Antibody Fv mutants against a Rhodobacterales antitoxin

An alanine at the very end of the target chain marked the binding site, closing a short tail flanked by helices and a loop. The target was an antitoxin Xre/MbcA/ParS-like toxin-binding domain-containing protein from Rhodobacterales, and the binder was an antibody Fv. All structures and changes in binding were computed, and none was measured.

Target: MINKPTGGTSRANHERDGSGLTDLCARLVQKYVLDCQKFSAFYTGTATRPVWDRILNEVTGNEELAAEFSMRPQPYFDGQSIVSHCTTQEGIQAVEGFLTQVEYGVYA

Starting design: VH: QVQLVQSGAEVKKPGASVKVSCKAFGYTSDKDFSHWVRQAPGQGLEWVGWIKIGDGATNYAQKFQGRVTMTRDTSISTAYMELSRLRSDDTAVYYCARIGMDIEYFDPNNYWGQGTMVTVSS VL: DIQMTQSPSSVSASVGDRVTIACRASQSNNGKANWYQQRPGKAPQLLISASKFLQSGVPSRFSGSGSGTDFTLTINSLQPEDFATYYCQQNDGESKTFGGGTKLEIK

The two are predicted to dock like this:
Amino acid sequence: MINKPTGGTSRANHERDGSGLTDLCARLVQKYVLDCQKFSAFYTGTATRPVWDRILNEVTGNEELAAEFSMRPQPYFDGQSIVSHCTTQEGIQAVEGFLTQVEYGVYA
Amino acid sequence: QVQLVQSGAEVKKPGASVKVSCKAFGYTSDKDFSHWVRQAPGQGLEWVGWIKIGDGATNYAQKFQGRVTMTRDTSISTAYMELSRLRSDDTAVYYCARIGMDIEYFDPNNYWGQGTMVTVSS
Amino acid sequence: DIQMTQSPSSVSASVGDRVTIACRASQSNNGKANWYQQRPGKAPQLLISASKFLQSGVPSRFSGSGSGTDFTLTINSLQPEDFATYYCQQNDGESKTFGGGTKLEIK
Repeated sequence: MINKPTGGTSRANHERDGSGLTDLCARLVQKYVLDCQKFSAFYTGTATRPVWDRILNEVTGNEELAAEFSMRPQPYFDGQSIVSHCTTQEGIQAVEGFLTQVEYGVYA
Repeated sequence: QVQLVQSGAEVKKPGASVKVSCKAFGYTSDKDFSHWVRQAPGQGLEWVGWIKIGDGATNYAQKFQGRVTMTRDTSISTAYMELSRLRSDDTAVYYCARIGMDIEYFDPNNYWGQGTMVTVSS
Repeated sequence: DIQMTQSPSSVSASVGDRVTIACRASQSNNGKANWYQQRPGKAPQLLISASKFLQSGVPSRFSGSGSGTDFTLTINSLQPEDFATYYCQQNDGESKTFGGGTKLEIK
């Protein structure tokens, strides 16, 4: 236990023991778990399942691409993903409008 | 990454038809849309319509309904716009464009042809 | 149909000036607008998408803002290559509508 601070030297101890890397890995795992939980709620949600089906069937035609598209940050939604935006009724309606623009090539 | 090359300038009489071609070079997708936008001399941009490359579905601006036909030939990567019953106010540069989002590469498409001048005069 | 009204129709300004171009839609339609730049003799090019997102290669002196029916394009520290006509554009369902354009002339 050598990370104990002493006067003036406490900040020099933390980079050698690997605890900073362990903490980063733990945060990354937690982030991925949270992202999977959000996607699972989106995929199984009664209000949001039609949005998923629309992305898969009308936009991408591919499950892996549909999942990636639904989870990636969207500039149109100020960096929020479709999955995250669909946590409100207003968000679902905004995503439906966005998907219409994507489907018909009028987005840009 | 994509280059659009349009057919050459056309001079037509009122009542005739014109068909402008737009050939794509480079990577394209069946989910792409070919848009057509025209610009009369000294005037602004006017959207004419789009055709979806993969299935040939079309949507035309109301002003052009009944006079415009868009087609494509995927074997030569070419989209077409035909405008019939021409009148002098159809004189314009006609642009094709690939506009939209490439979902596979997650990148907006914004590629334009060089324009085709169509002059309608008696 | 959405009507897009741009103002001013033309602007004359000096290199280094700040220029603001306004655009108003006749109806709210998702609250987003795009901006295009057209240099003389050239095809239009997408400059800004979804009101404020610069396309790749667009200098940071360009910015966009607005929502609902009112949108602006701002050019800070005007450069000689910014001499062009600028169009706002809004999607109307499956269709596109362009504004009338603003011609920017460099003194």

Numbering is sequential along each chain and follows no antibody scheme. Binder residues are marked heavy or light, and all others belong to the target.

Judged against the starting design, the light G93V mutant had a looser predicted hold on the target. The glycine, in CDR-L3, had only grazed Val106, and the mutant could not be placed reliably. A branched side chain may have crowded the tail or distorted the loop.

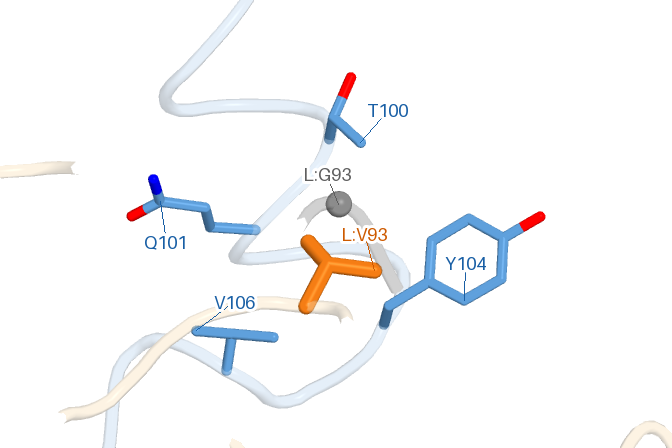
Light G93V, with the old residue in gray, the new in orange, and target Thr100, Gln101, Tyr104 and Val106 in blue. Throughout, dashed lines are the polar contacts of just the one model drawn; the description keeps to bonds found in a majority of the models.

The light N91S mutant, modelled in complex with the target, was seemingly a weaker binder. This CDR-L3 asparagine had hydrogen-bonded to Gln101 and to the backbone of Val106 and Tyr107. No dependable pose emerged for serine, which was probably too short to bridge these partners.

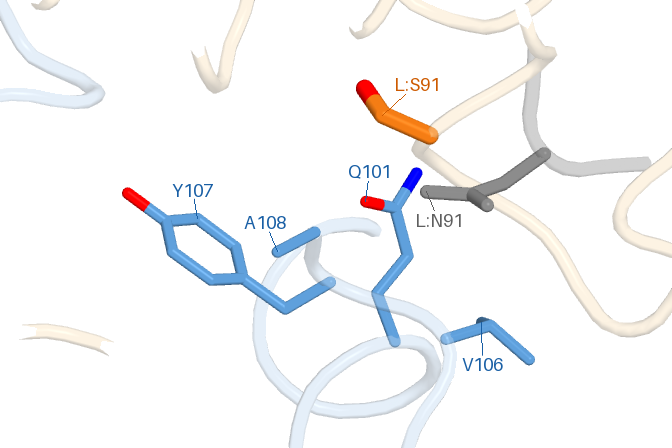
Light N91S, overlaid on the earlier pose, near Gln101, Val106 and Tyr107.

Relative to the starting design, heavy H35T + heavy M101V + light N91Q made the predicted interaction weaker. Besides light Asn91, the mutations replaced a CDR-H1 histidine bonded to the Gly105 backbone and a CDR-H3 methionine lying against Tyr107. The resulting pose was uncertain, and no single mutation could be blamed.

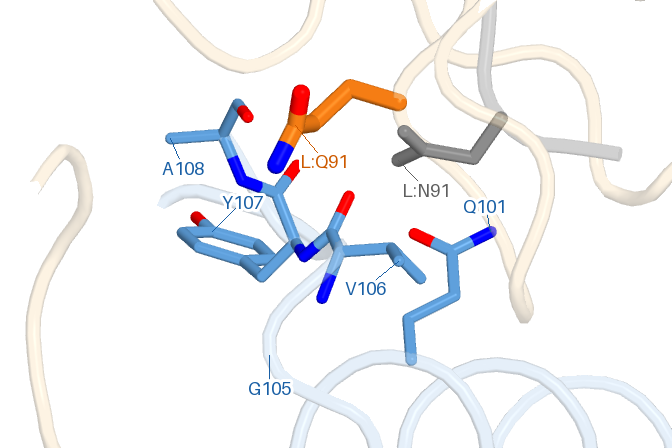
Light N91Q, overlaid on the earlier pose, near Gln101 and Gly105 to Ala108.

Heavy F33E was evaluated for its effect on binding, and the prediction was unfavorable. The CDR-H1 phenylalanine had rested against Glu103, Tyr104 and Gly105. The mutant gave no trustworthy pose, but losing the ring and placing a negative charge near Glu103 were both plausible costs.

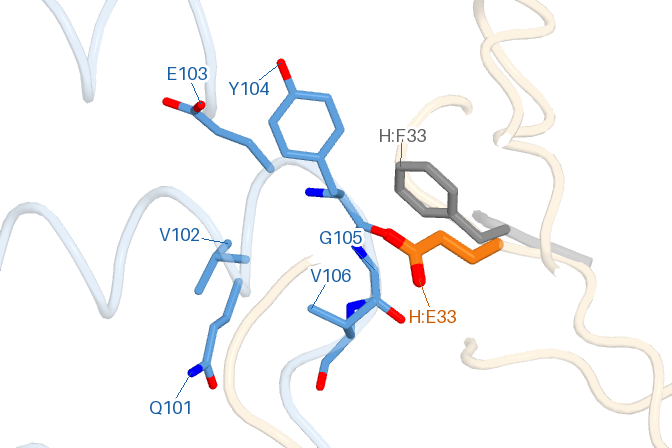
Heavy F33E, overlaid on the earlier pose, near Glu103, Tyr104 and Gly105.

Predicted binding under heavy F106G was greatly improved. This CDR-H3 phenylalanine had contacted Leu65, Glu68, Phe69 and Arg72, with its backbone hydrogen-bonded to Arg72. Glycine merely brushed Arg72, and light Asn30 lost its bond to Tyr76. These losses did not explain the gain, although removing the bulky ring may have relieved strain in the loop. The mutant became the best design so far.

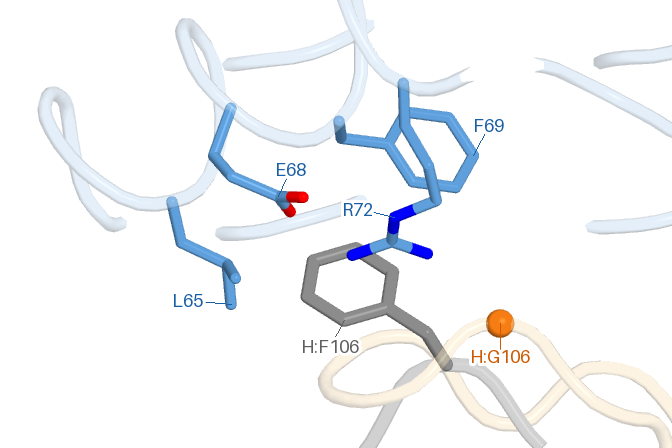
Heavy F106G beside Leu65, Glu68, Phe69 and Arg72.

For light N91L + light S95M + light K96L, binding was expected to be far weaker than that of the best design so far. Both CDR-L3 leucines packed against the target, but the hydrogen bonds to Gln101 and the Val106 and Ala108 backbone were gone. The methionine made no lasting contact where serine had grazed Val106. Heavy His35 and heavy Trp50 also lost their bonds to the target backbone, suggesting that nonpolar packing could not replace the polar network around the tail.

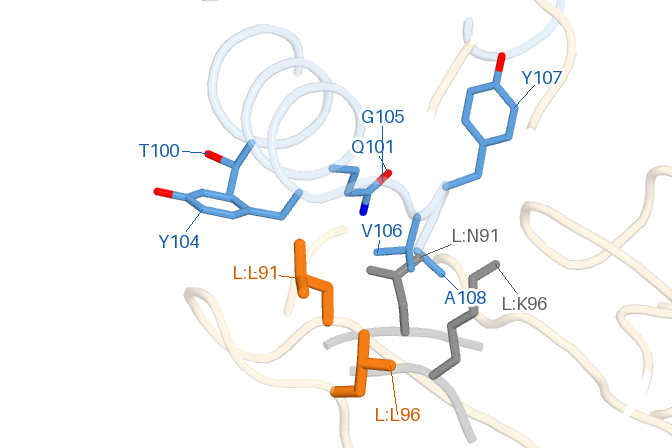
Light N91L + light K96L beside Gln101, Tyr104, Val106 and Ala108.

Judged against the best design so far, heavy Y105R + light F53A + light E94R gave a firmer predicted hold. Heavy Arg105 lost the tyrosine's marginal contact with Arg72, light Ala53 in CDR-L2 still met Pro75, and light Arg94 skimmed Tyr104 and Val106 where glutamate had skimmed Val106. Heavy Glu104 gained contact with Leu65, while light Lys96 lost its bond to Val106. The contacts offered no clear cause, and all three mutations were carried forward alongside heavy F106G.

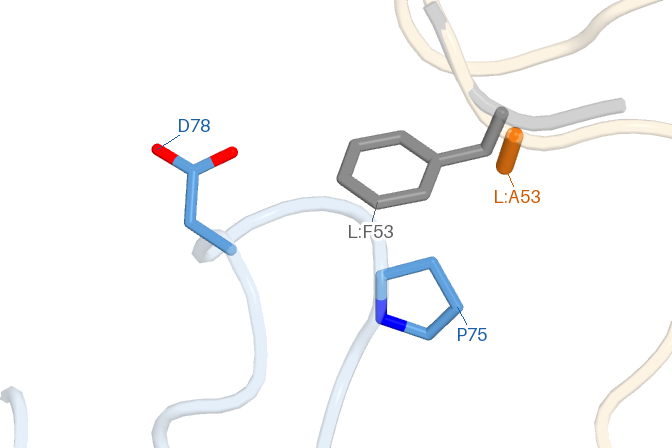
Light F53A beside Pro75 and Asp78.

The heavy I103L + light N91Q + light G93M mutant, modelled with the target, appeared to be a much weaker binder. The CDR-H3 isoleucine had occupied a hydrophobic patch of Val59, Leu65 and Phe69. Its replacement could not be judged separately, since the pose was unreliable and both light positions had already proved sensitive.

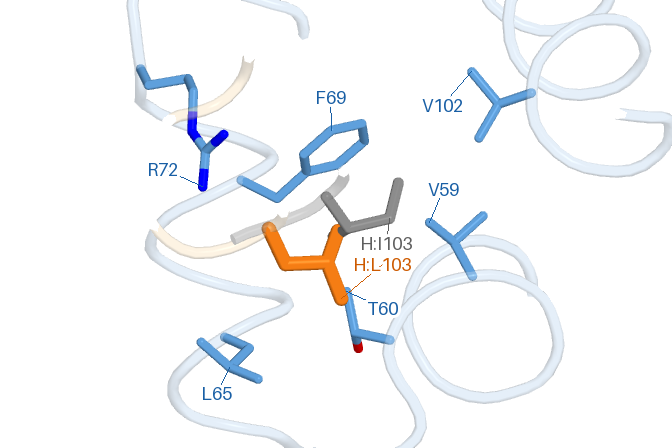
Heavy I103L beside Val59, Leu65, Phe69 and Arg72.

Relative to the best design so far, heavy F33Y + heavy E104S + heavy G106D made the predicted interaction neither stronger nor weaker. Tyrosine kept the ring contacts with Tyr104 and Gly105 and added a hydrogen bond to the Glu103 backbone. Serine gave up the contact with Leu65, and aspartate the faint one with Arg72. Gains and losses may have cancelled, and the mutations were not kept.

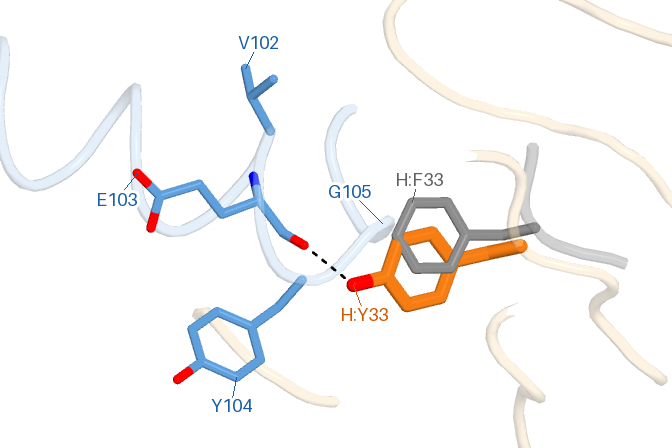
Heavy F33Y beside Glu103, Tyr104 and Gly105.

Heavy H35L + heavy I99L + heavy P108I was assessed for binding, and the computed effect was unfavorable. Heavy Leu35 could not reproduce the histidine's bond to Gly105, and heavy Trp50 lost its bond to Tyr104. In CDR-H3, heavy Leu99 stayed at the fringe of Ala108, while heavy Ile108 kept the proline's contact with Tyr107 but not with Ala108. Poorer anchoring of the tail was a likely cause.

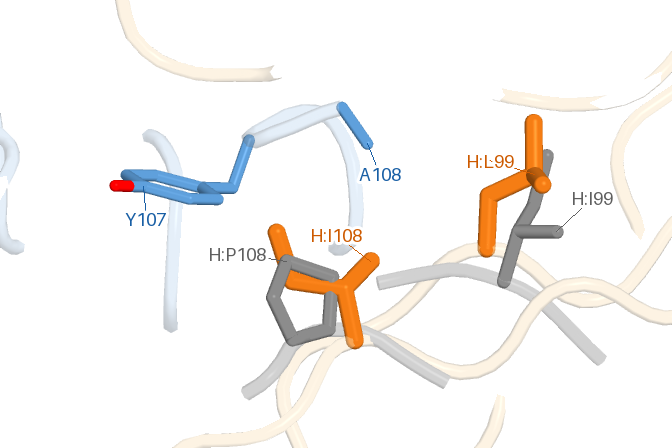
Heavy P108I + heavy I99L beside Tyr107 and Ala108.

Predicted binding under heavy G100L + light K52E + light N91R was severely impaired. The CDR-H3 glycine had lain just within reach of Ala108, and the CDR-L2 lysine had formed a salt bridge with Asp78. The complex could not be modelled with confidence, but glutamate may have repelled Asp78, and the two larger residues may have crowded the tail.

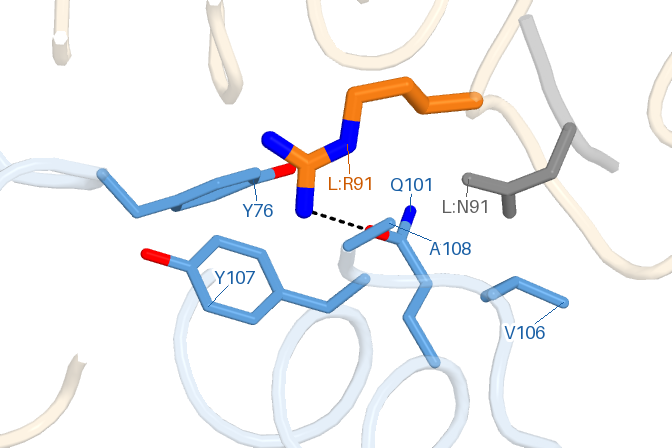
Light N91R beside Tyr76, Gln101, Val106 and Tyr107.

For heavy M101F, binding was expected to be on par with the best design so far. Phenylalanine kept the methionine's contacts with Val102 and Tyr107 and exchanged Phe98 for Phe69. Either hydrophobic side chain seemed to suit this surface, and methionine was retained.

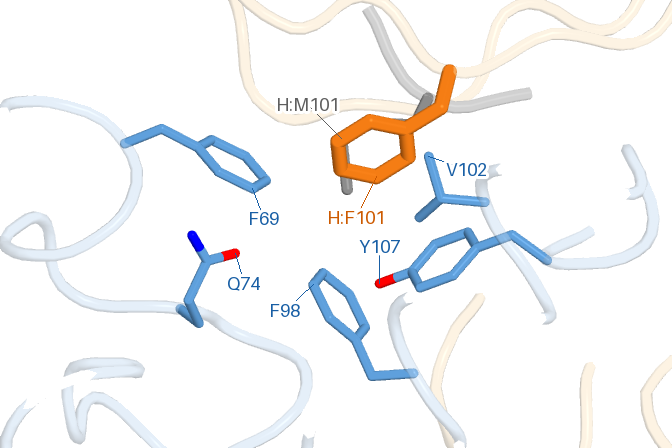
Heavy M101F among Phe69, Phe98, Val102 and Tyr107.

Compared with the best design so far, heavy G100Q + heavy G106N + light N30R left the predicted hold neither firmer nor looser. Heavy Asn106 added hydrogen bonds to Arg72, Gln74 and the Pro73 backbone, whereas light Arg30 in CDR-L1 stayed against Gln101 without the asparagine's bond to it. Heavy Gln100 hardly reached Gly105. The new bonds brought no net benefit, and the set was dropped.

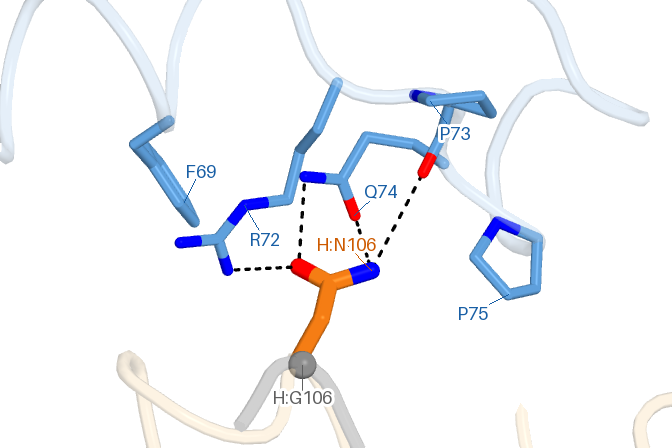
Heavy G106N beside Arg72, Pro73 and Gln74.

The heavy G100D mutant, modelled in the complex, seemed no different as a binder. A glancing contact with Ala108 gave way to one with Gly105, suggesting that this position contributed little directly. Glycine stayed.

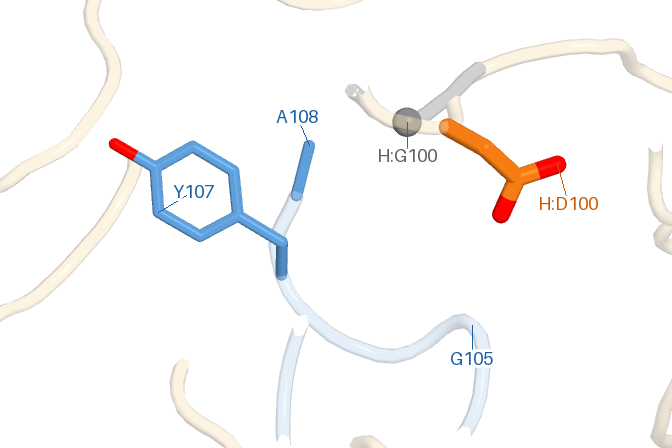
Heavy G100D near Gly105, Tyr107 and Ala108.

Relative to the best design so far, heavy H35N + light N30E + light N91V made the predicted interaction much weaker. Heavy Asn35 lost the bond to Gly105, and light Glu30 bonded to Tyr76 instead of Gln101. Light Val91 lay against Val106 and Tyr107 without the asparagine's hydrogen bonds. Lost polar contacts around the tail again offered the likeliest explanation.

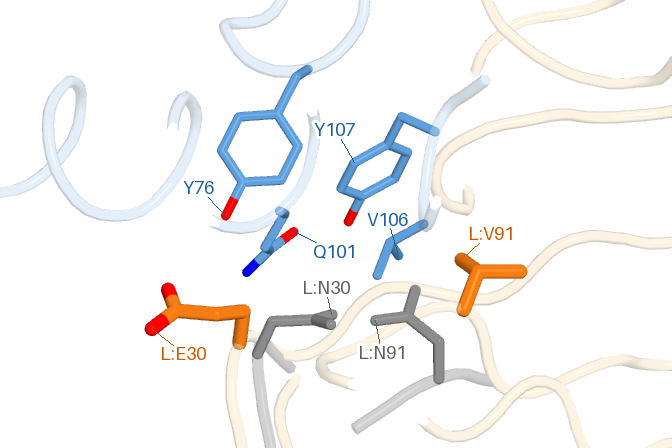
Light N91V + light N30E, with the old binder overlaid on the new pose, near Tyr76, Gln101, Val106 and Tyr107.

The best design overall carried heavy Y105R + heavy F106G + light F53A + light E94R and was predicted to bind far better than the start.

Final design: VH: QVQLVQSGAEVKKPGASVKVSCKAFGYTSDKDFSHWVRQAPGQGLEWVGWIKIGDGATNYAQKFQGRVTMTRDTSISTAYMELSRLRSDDTAVYYCARIGMDIERGDPNNYWGQGTMVTVSS VL: DIQMTQSPSSVSASVGDRVTIACRASQSNNGKANWYQQRPGKAPQLLISASKALQSGVPSRFSGSGSGTDFTLTINSLQPEDFATYYCQQNDGRSKTFGGGTKLEIK

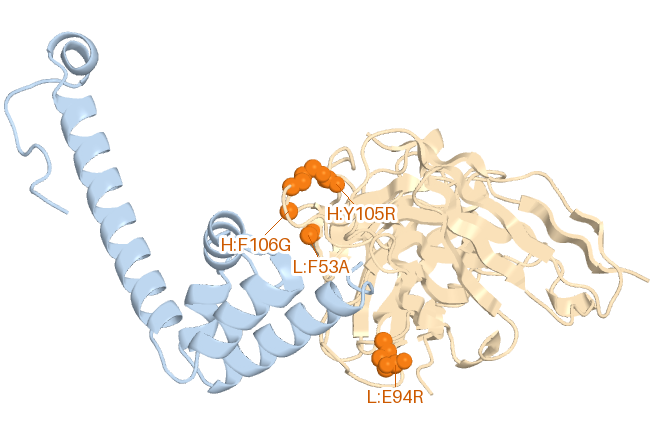
The final complex, with the target in pale blue, the binder in pale orange and the side chains that differ from the start as orange spheres.

The predictions favored a binder that held the backbone at the target's C-terminal end through hydrogen bonds from heavy His35, heavy Trp50, light Tyr36, light Asn91 and light Lys96. Around these, the favored designs had an aromatic ring at heavy 33, hydrophobic side chains at heavy 101 and 103 against the helices, and a lysine at light 52 facing Asp78. Glycine was strongly preferred to phenylalanine at heavy 106, where small polar residues were also tolerated in combination with other mutations. The predictions argued against glutamate at heavy 33, added bulk at light 93 and trading the tail's hydrogen bonds for nonpolar packing. Most consistently, they favored keeping light Asn91, since every mutant that replaced it was predicted to bind more weakly.